# Substitutions in a minibinder against a ferroxidase

The target is a ferroxidase from Dothideomycetidae.

Target sequence: MPDAEDPPASNPEPTYHVRDPTPLADEEYATLAESLMEQILTKVEEIQEEREDVDVEYSAGVLSITFPPAGTYVINKQPPNKQIWLSSPISGPKRYDWAALGEGMESKEGSGVGEWVYLRDGSRLSELLRKELGISVVPDQDQGT

Starting binder sequence: QFYFSEEQLEMVFENPEYAISFIYEMGEDKEEAEEIARYLLSVIPDDKEEVRKAFEKILEELR

The predicted pose of the binder on its target:
Amino acid sequence: MPDAEDPPASNPEPTYHVRDPTPLADEEYATLAESLMEQILTKVEEIQEEREDVDVEYSAGVLSITFPPAGTYVINKQPPNKQIWLSSPISGPKRYDWAALGEGMESKEGSGVGEWVYLRDGSRLSELLRKELGISVVPDQDQGT
Amino acid sequence: QFYFSEEQLEMVFENPEYAISFIYEMGEDKEEAEEIARYLLSVIPDDKEEVRKAFEKILEELR
């Protein structure tokens, strides 16, 4: 378990973001979030083929992953804030925002090139998934235009 | 209004330390933290006394 399992100090003070989230229209969010959830599902199902103790269920925008010995992960869409919420048995709860890659990316490009970022320290959801679940998800690269 | 899954709530209601972390990590500021804590109190099972006390303490601190 991480040493920082405890929440920040007794009061939330101050919220620090290392980068700004990219504004998303409802349809853009829905597309990006669903793409992420389906990639995770597919990758965990591949693991499940080799590990009988791994289980995954995706329903109503919620992924539930049983991943011994760590425990159960819950990843859900959070449409009102256009976020992805993660409940990790290792690193704890985190909320992720969509952010375009690099400073040269603009929110209006619609390319889907970006990542889900934990804004307090800049870490990426993809990094956590690789480290804790051993899966790799990629930015949306199916932009045909 | 935030969306909460039953699986997520099970994790929250099982451990007071996790529950506290959940409120402060998912709430961007005082208003969001309060909104989350109030919702969790409205749905917490009666037999989760330590977690309920943690939520009540947070709401006292946020008032």

Every structure and binding outcome here comes from computational prediction, not from measurement.

## M11I, M26F and D47N

The first variant carries binder substitutions M11I, M26F and D47N, and the result is a large loss in predicted binding. In the starting design, M11 rests against target V74 and S87, M26 lies among target W85, P93, K94 and R95, and D47 makes no lasting contact. The variant cannot be placed reliably, so reshaping the methionine sites is only a plausible cause. The starting design remains the parent, the design on which the next variant is built.

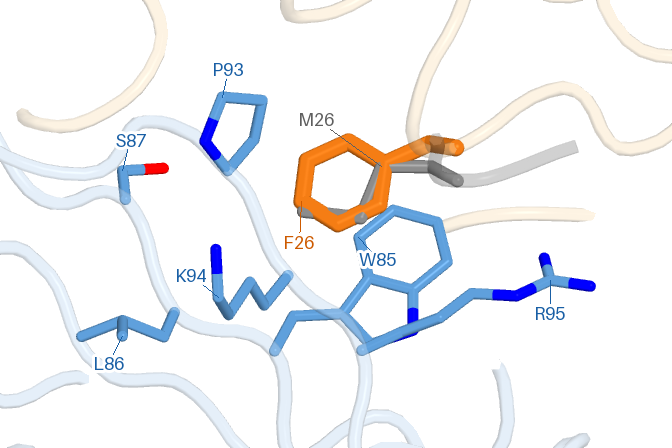
Binder M26F near target W85, P93, K94 and R95, with the old side chain gray, the new one orange and target residues blue. Only one of the repeated predictions is pictured each time, with dashes for its possible hydrogen bonds; the text follows the consensus of the predictions, so the two can differ.

## Q8M and M11T

With Q8M and M11T, the binder is expected to bind more tightly. Q8 hydrogen-bonds to target N76, whereas the flexible, nonpolar M8 settles across target strand residues V74, W85, L86 and S87. T11 exchanges methionine's packing for a hydrogen bond to target S87, and binder S5 takes over bonding to target N76. The substitutions may complement each other, and both pass into the new parent.

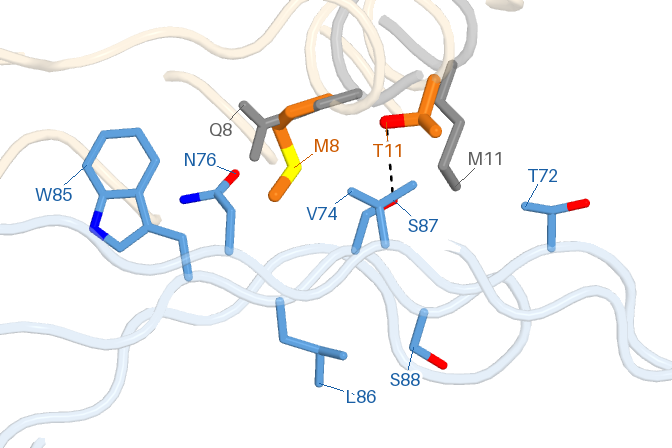
Binder Q8M and M11T with target V74, N76, W85 and S87.

## E7G and Y18L

Introduced into the parent, E7G and Y18L severely impair predicted binding. The parent's E7 touches target V62 and V74, while Y18 hydrogen-bonds to target S87 and covers target G92 and P93. No dependable complex emerges for the variant. Glycine may loosen the first helix, and leucine lacks tyrosine's ring and hydroxyl.

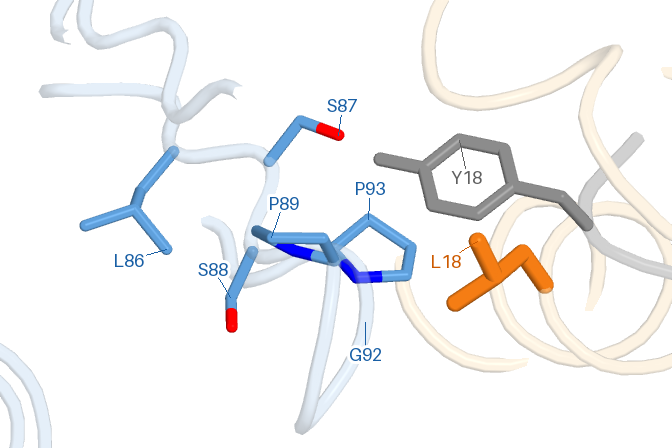
Binder Y18L beside target S87, G92 and P93.

## F4L, G27W and E28D

For F4L, G27W and E28D, modelled binding worsens sharply. L4 preserves contact with target W85, but W27 only grazes target R120, to which G27 makes a backbone hydrogen bond. The salt bridge from binder position 28 moves from target R95 to R120. A bulky residue may distort this loop, although its effect is not isolated.

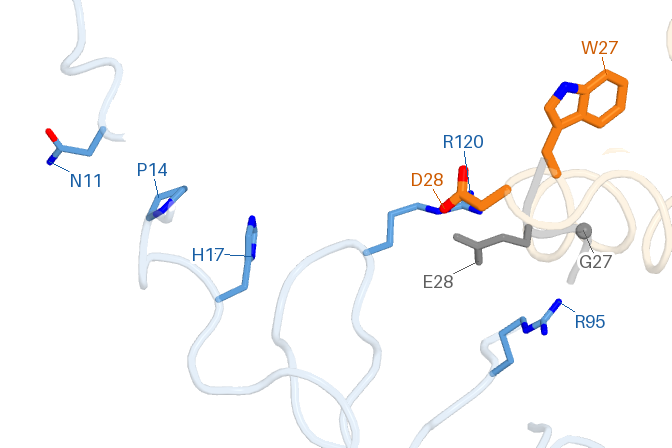
Binder G27W and E28D near target H17, R95 and R120.

## E7M and E32Y

The variant with E7M and E32Y shows a loss in predicted binding relative to the parent. M7 keeps contact with target V74 and exchanges target V62 for S64. Y32 replaces a salt bridge to target R95 with a hydrogen bond to target N81. Binder S5, T11 and E28 also lose hydrogen bonds, which the new contacts apparently do not repay.

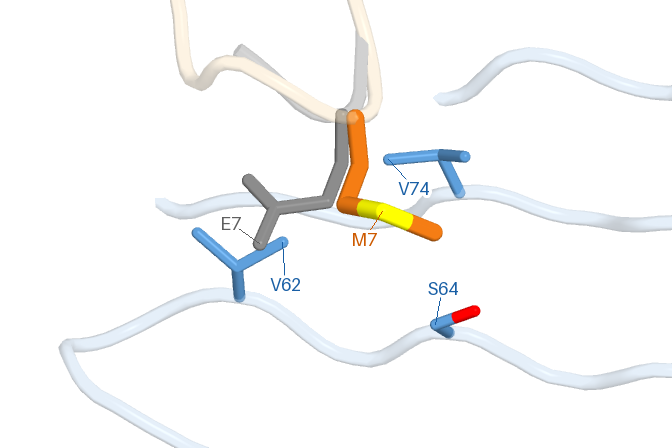
Binder E7M with target V62, S64 and V74.

## E28Q, D29G and E32D

With E28Q, D29G and E32D, the binder is expected to bind about as tightly as before. Positions 28 and 32 give up their salt bridges to target R95, but Q28 still lies against that arginine and hydrogen-bonds to it. G29 loses only glancing contact with target P12 and P14. A neutral polar partner seems adequate for the arginine here. The parent is retained.

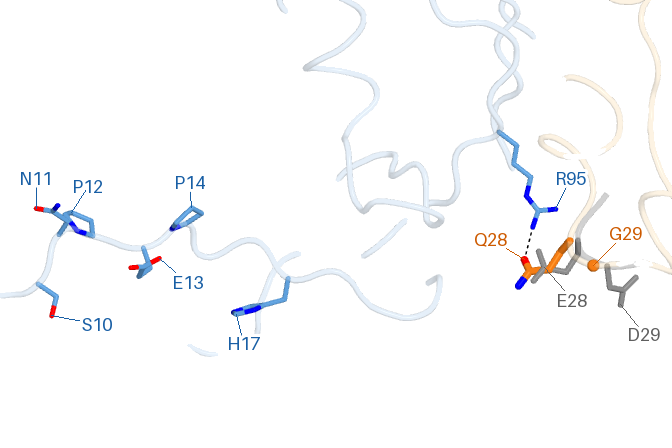
Binder E28Q and D29G near target P12, P14, H17 and R95.

## E25N and E28D

Swapped into the parent, E25N and E28D greatly weaken predicted binding. Binder E25 normally rests on target P93, hydrogen-bonds to target Y118 and pairs with the positive charge of target R120. Asparagine is shorter and uncharged, which may matter, but the variant's placement is too uncertain to confirm this.

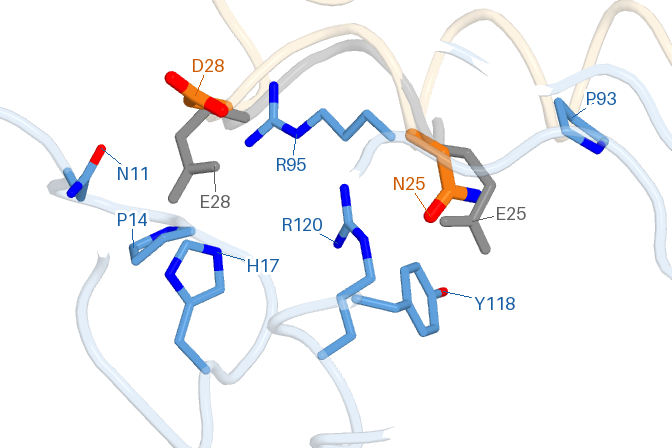
Binder E25N and E28D, overlaid on the parent's pose, near target P93, R95, Y118 and R120.

## F4I, E7A and E28D

When F4I, E7A and E28D are combined, computed binding improves. Each keeps an existing role: I4 touches target W85, A7 touches target V74, and D28 forms the salt bridge to target R95. Elsewhere, binder Q1 gains a backbone hydrogen bond to target N81, and binder M8 reaches target N76. The benefit may come from better overall seating. All three substitutions are carried into the new parent.

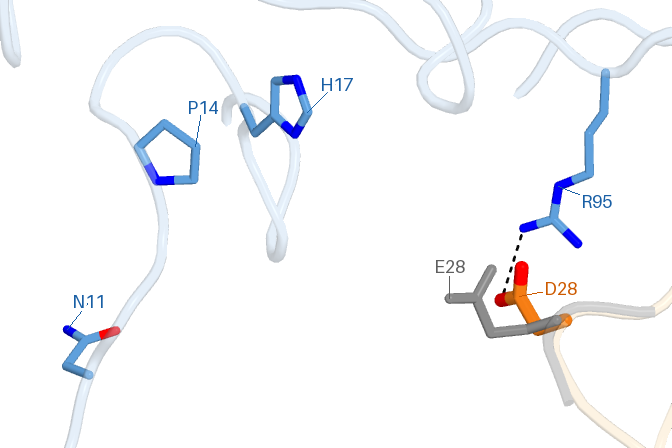
Binder E28D near target H17 and R95.

## M8I and D28L

Examining the variant with M8I and D28L reveals a large predicted loss in binding. Of the broad target patch that M8 covers, I8 reaches only V74, probably because isoleucine is shorter and branches near the backbone. L28 lies against target R95 and R120 but cannot form a salt bridge. Binder S5 and T11 lose their hydrogen bonds as well.

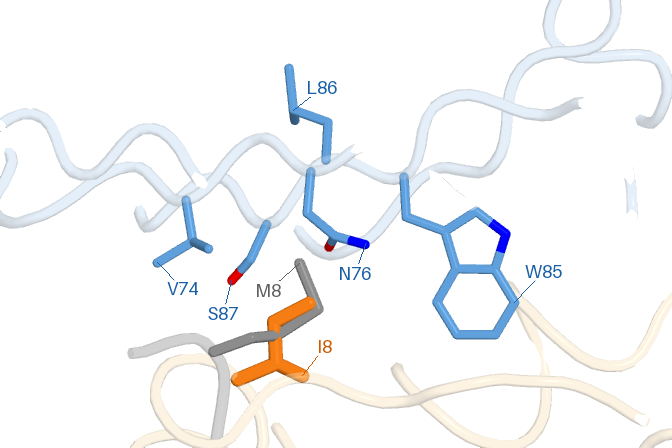
Binder M8I with target V74, N76, W85, L86 and S87.

## T11M, E25N and K30R

With T11M, E25N and K30R, the binder is expected to bind far less tightly. M11 spreads over target T72, V74, S87 and P89 but lacks threonine's hydrogen bond. N25 bonds to target Y118 and the target P93 backbone, yet loses target R120. Binder position 30 has no persistent contact before or after, making the other substitutions likelier causes.

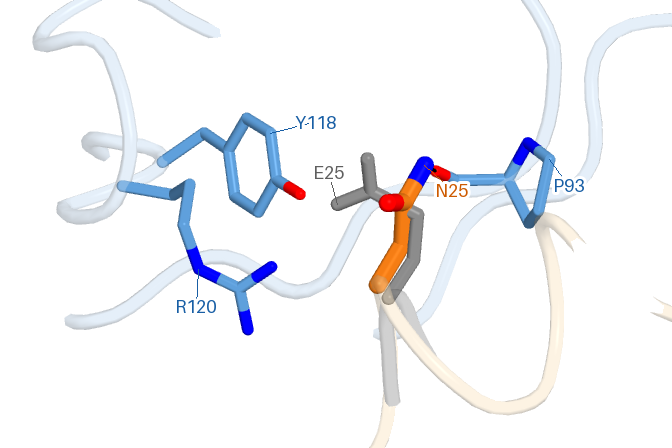
Binder E25N with target P93, Y118 and R120.

## Q1G, T11M and D29T

Placed in the parent, Q1G, T11M and D29T impair predicted binding. G1 loses the backbone hydrogen bond to target N81, and binder position 29 remains unengaged. M11 again trades the hydrogen bond to target S87 for wider packing, suggesting that covering more surface need not help.

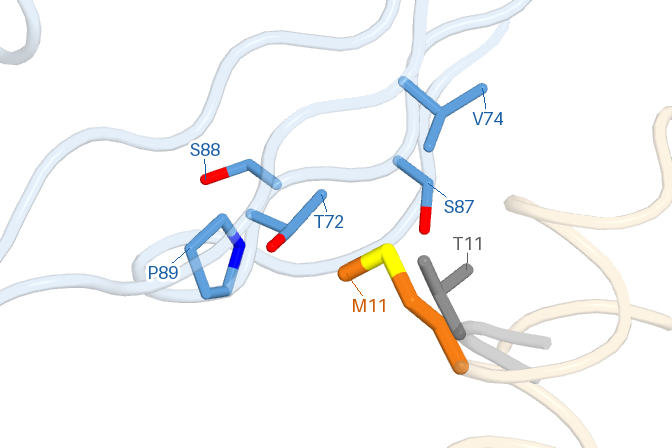
Binder T11M among target T72, V74, S87 and P89.

## T11M and E25N

For T11M and E25N on their own, modelled binding worsens greatly, so the earlier loss does not require K30R. The hydrogen bond from binder position 11 to target S87 disappears again. N25 holds target P93 but engages neither target Y118 nor R120. Polar contacts thus suffer on both interface helices.

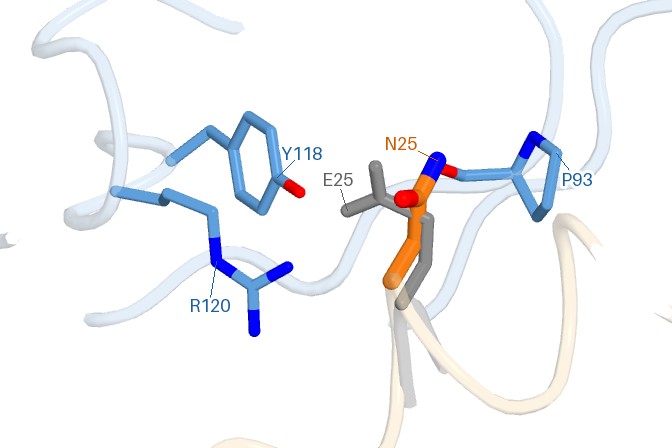
Binder E25N beside target P93, Y118 and R120.

## S5V and S21F

The variant carrying S5V and S21F falls far below the parent in predicted binding. V5 touches target V62 and N76 but has no hydroxyl to bond with the latter. F21, despite its size, contacts only target P93, as serine does. Binder I4 loses target W85 and binder T11 loses its bond to target S87, suggesting a wider disturbance.

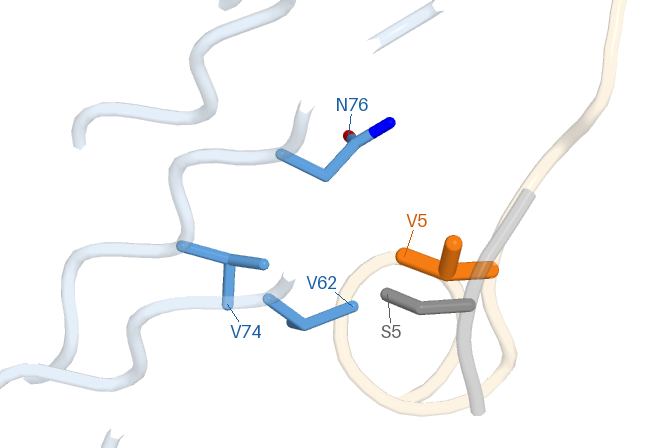
Binder S5V with target V62, V74 and N76.

## S5P, S21R and E25N

With S5P, S21R and E25N, the binder is expected to bind roughly as tightly as the parent, which is kept. Hydrogen bonds from binder S5 and T11 vanish, along with the salt bridge to target R120. However, P5 fits against target V62, V74 and N76, while R21 and N25 bond to the target backbone at S91 and P93, respectively. These additions may offset the losses.

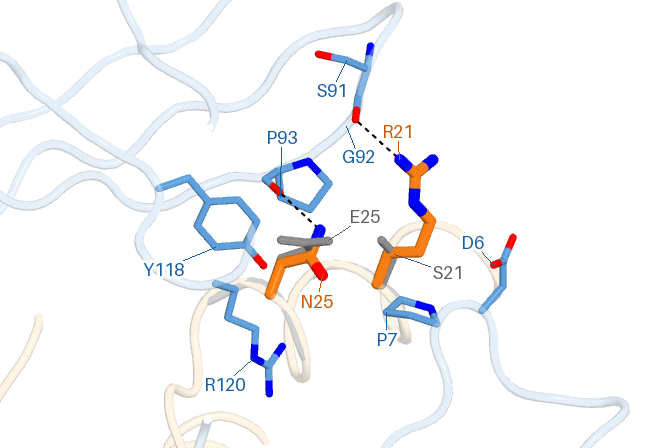
Binder S21R and E25N near target S91, P93, Y118 and R120, with the parent overlaid on the variant's pose.

## Y18A, F22L and E25D

Together, Y18A, F22L and E25D severely reduce computed binding. They remove the aromatic rings that meet target W85, G92 and P93 and shorten the acid that reaches target R120. The second helix probably loses much of its grip, but without a trustworthy model of the complex the cause stays uncertain.

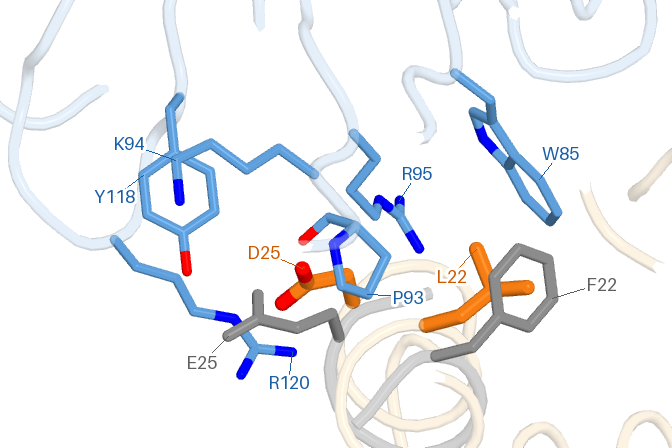
Binder F22L and E25D, overlaid on the parent's pose, near target W85, P93, Y118 and R120.

## E25N and E32D

The consequence of E25N and E32D is a steep fall in predicted binding. N25 retains only target P93, and D32 no longer reaches target R95, so each position forfeits a salt bridge. Both substitutions are tolerated in other combinations, which suggests that their cost depends on the accompanying changes.

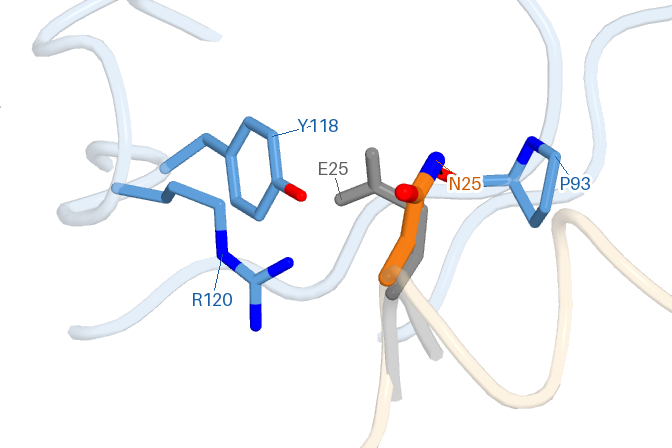
Binder E25N near target P93, Y118 and R120.

## Y3R and Y18L

For the variant with Y3R and Y18L, the result is a large loss in modelled binding. R3 keeps the backbone hydrogen bond to target Q78 and adds one to target N76. L18 merely brushes target G92 and P93, losing tyrosine's bonds to target S87 and S88. Binder E32 also loses its salt bridge. Y18L is the likelier cause.

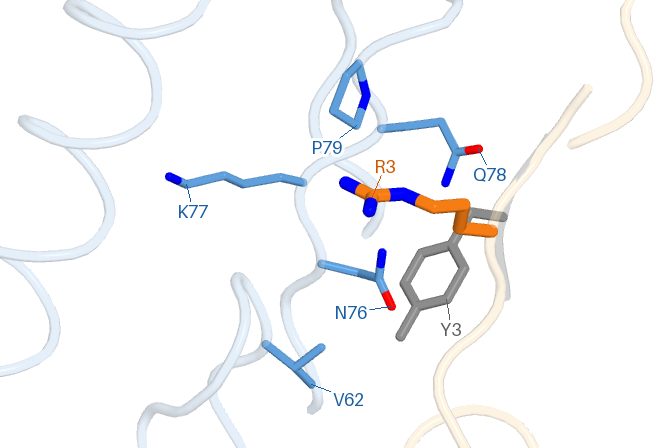
Binder Y3R alongside target N76, K77 and Q78.

## F2L, T11V and M26F

With F2L, T11V and M26F, the binder is expected to bind much more weakly. L2 and F26 keep their predecessors' target partners, so their contacts do not explain the loss. Valine resembles threonine in shape but lacks its hydroxyl, and V11 scarcely reaches target V74 and S87. Hydrogen bonds from binder Q1 and S5 also disappear.

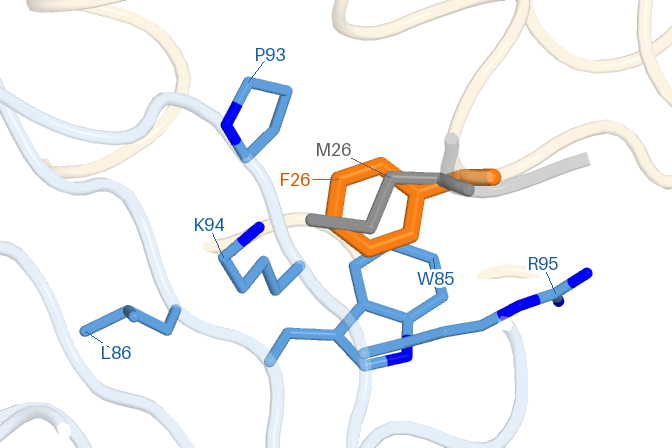
Binder M26F among target W85, P93, K94 and R95.

## Y18N and G27N

Swapped into the parent, Y18N and G27N strongly impair predicted binding. N18 maintains none of tyrosine's contacts, suggesting that polarity cannot replace the ring's reach. N27 loses the backbone hydrogen bond to target R120 and only skims target R95. The parent is unchanged.

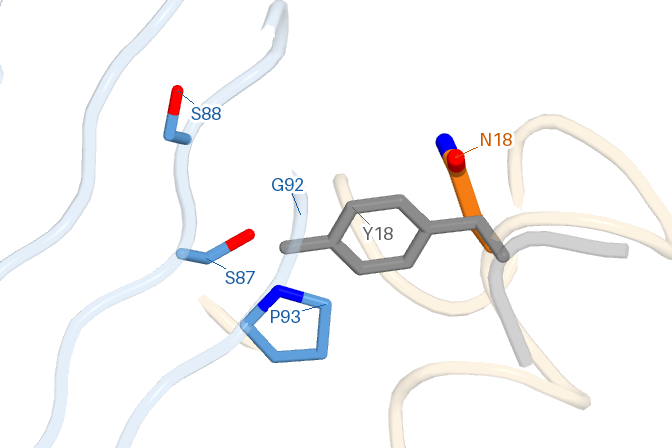
Binder Y18N with target S87, S88, G92 and P93.

## What the target favors

The best design carries F4I, E7A, Q8M, M11T and E28D, and its predicted binding is far better than that of the starting design.

Final binder sequence: QFYISEAMLETVFENPEYAISFIYEMGDDKEEAEEIARYLLSVIPDDKEEVRKAFEKILEELR

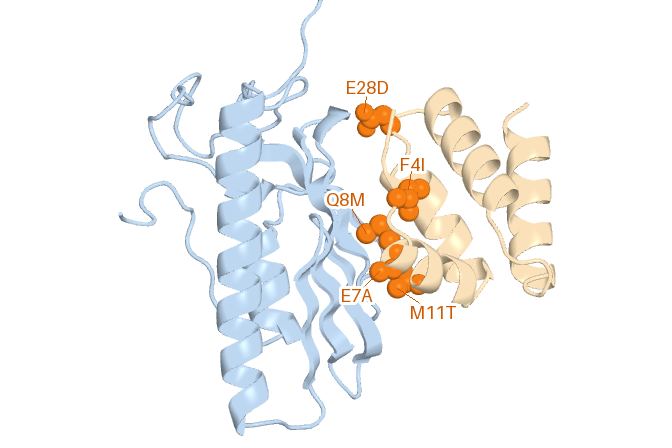
The final complex, with the target pale blue, the binder pale orange and side chains that differ from the start as orange spheres.

The predictions favor nonpolar coverage of the target's strands around V74 and W85 and its neighboring P93. The binder supplies flexible methionines at 8 and 26, phenylalanines at 2 and 22, and isoleucine at 4, while alanine suffices at 7. Around this core, the favored binder has hydroxyl groups: S5 for target N76, and T11 and Y18 for target S87. Every variant replacing Y18 fares far worse, although none replaces it alone.

Target R120 and R95 favor acidic partners, with glutamate at binder position 25 and acids at 28 and 32, though glutamine at 28 with a shortened acid at 32 is tolerated. Glycine suits binder position 27, whose backbone bonds to target R120.

Because substitutions come in groups, the cautions are inferences. The predictions disfavor isoleucine at binder position 8, nonpolar replacements for T11, removal of the Y18 ring, phenylalanine at 26 and larger residues at 27. They tolerate losing the polar contacts of binder S5 and E25 only in a variant that adds other packing and hydrogen bonds to the target backbone.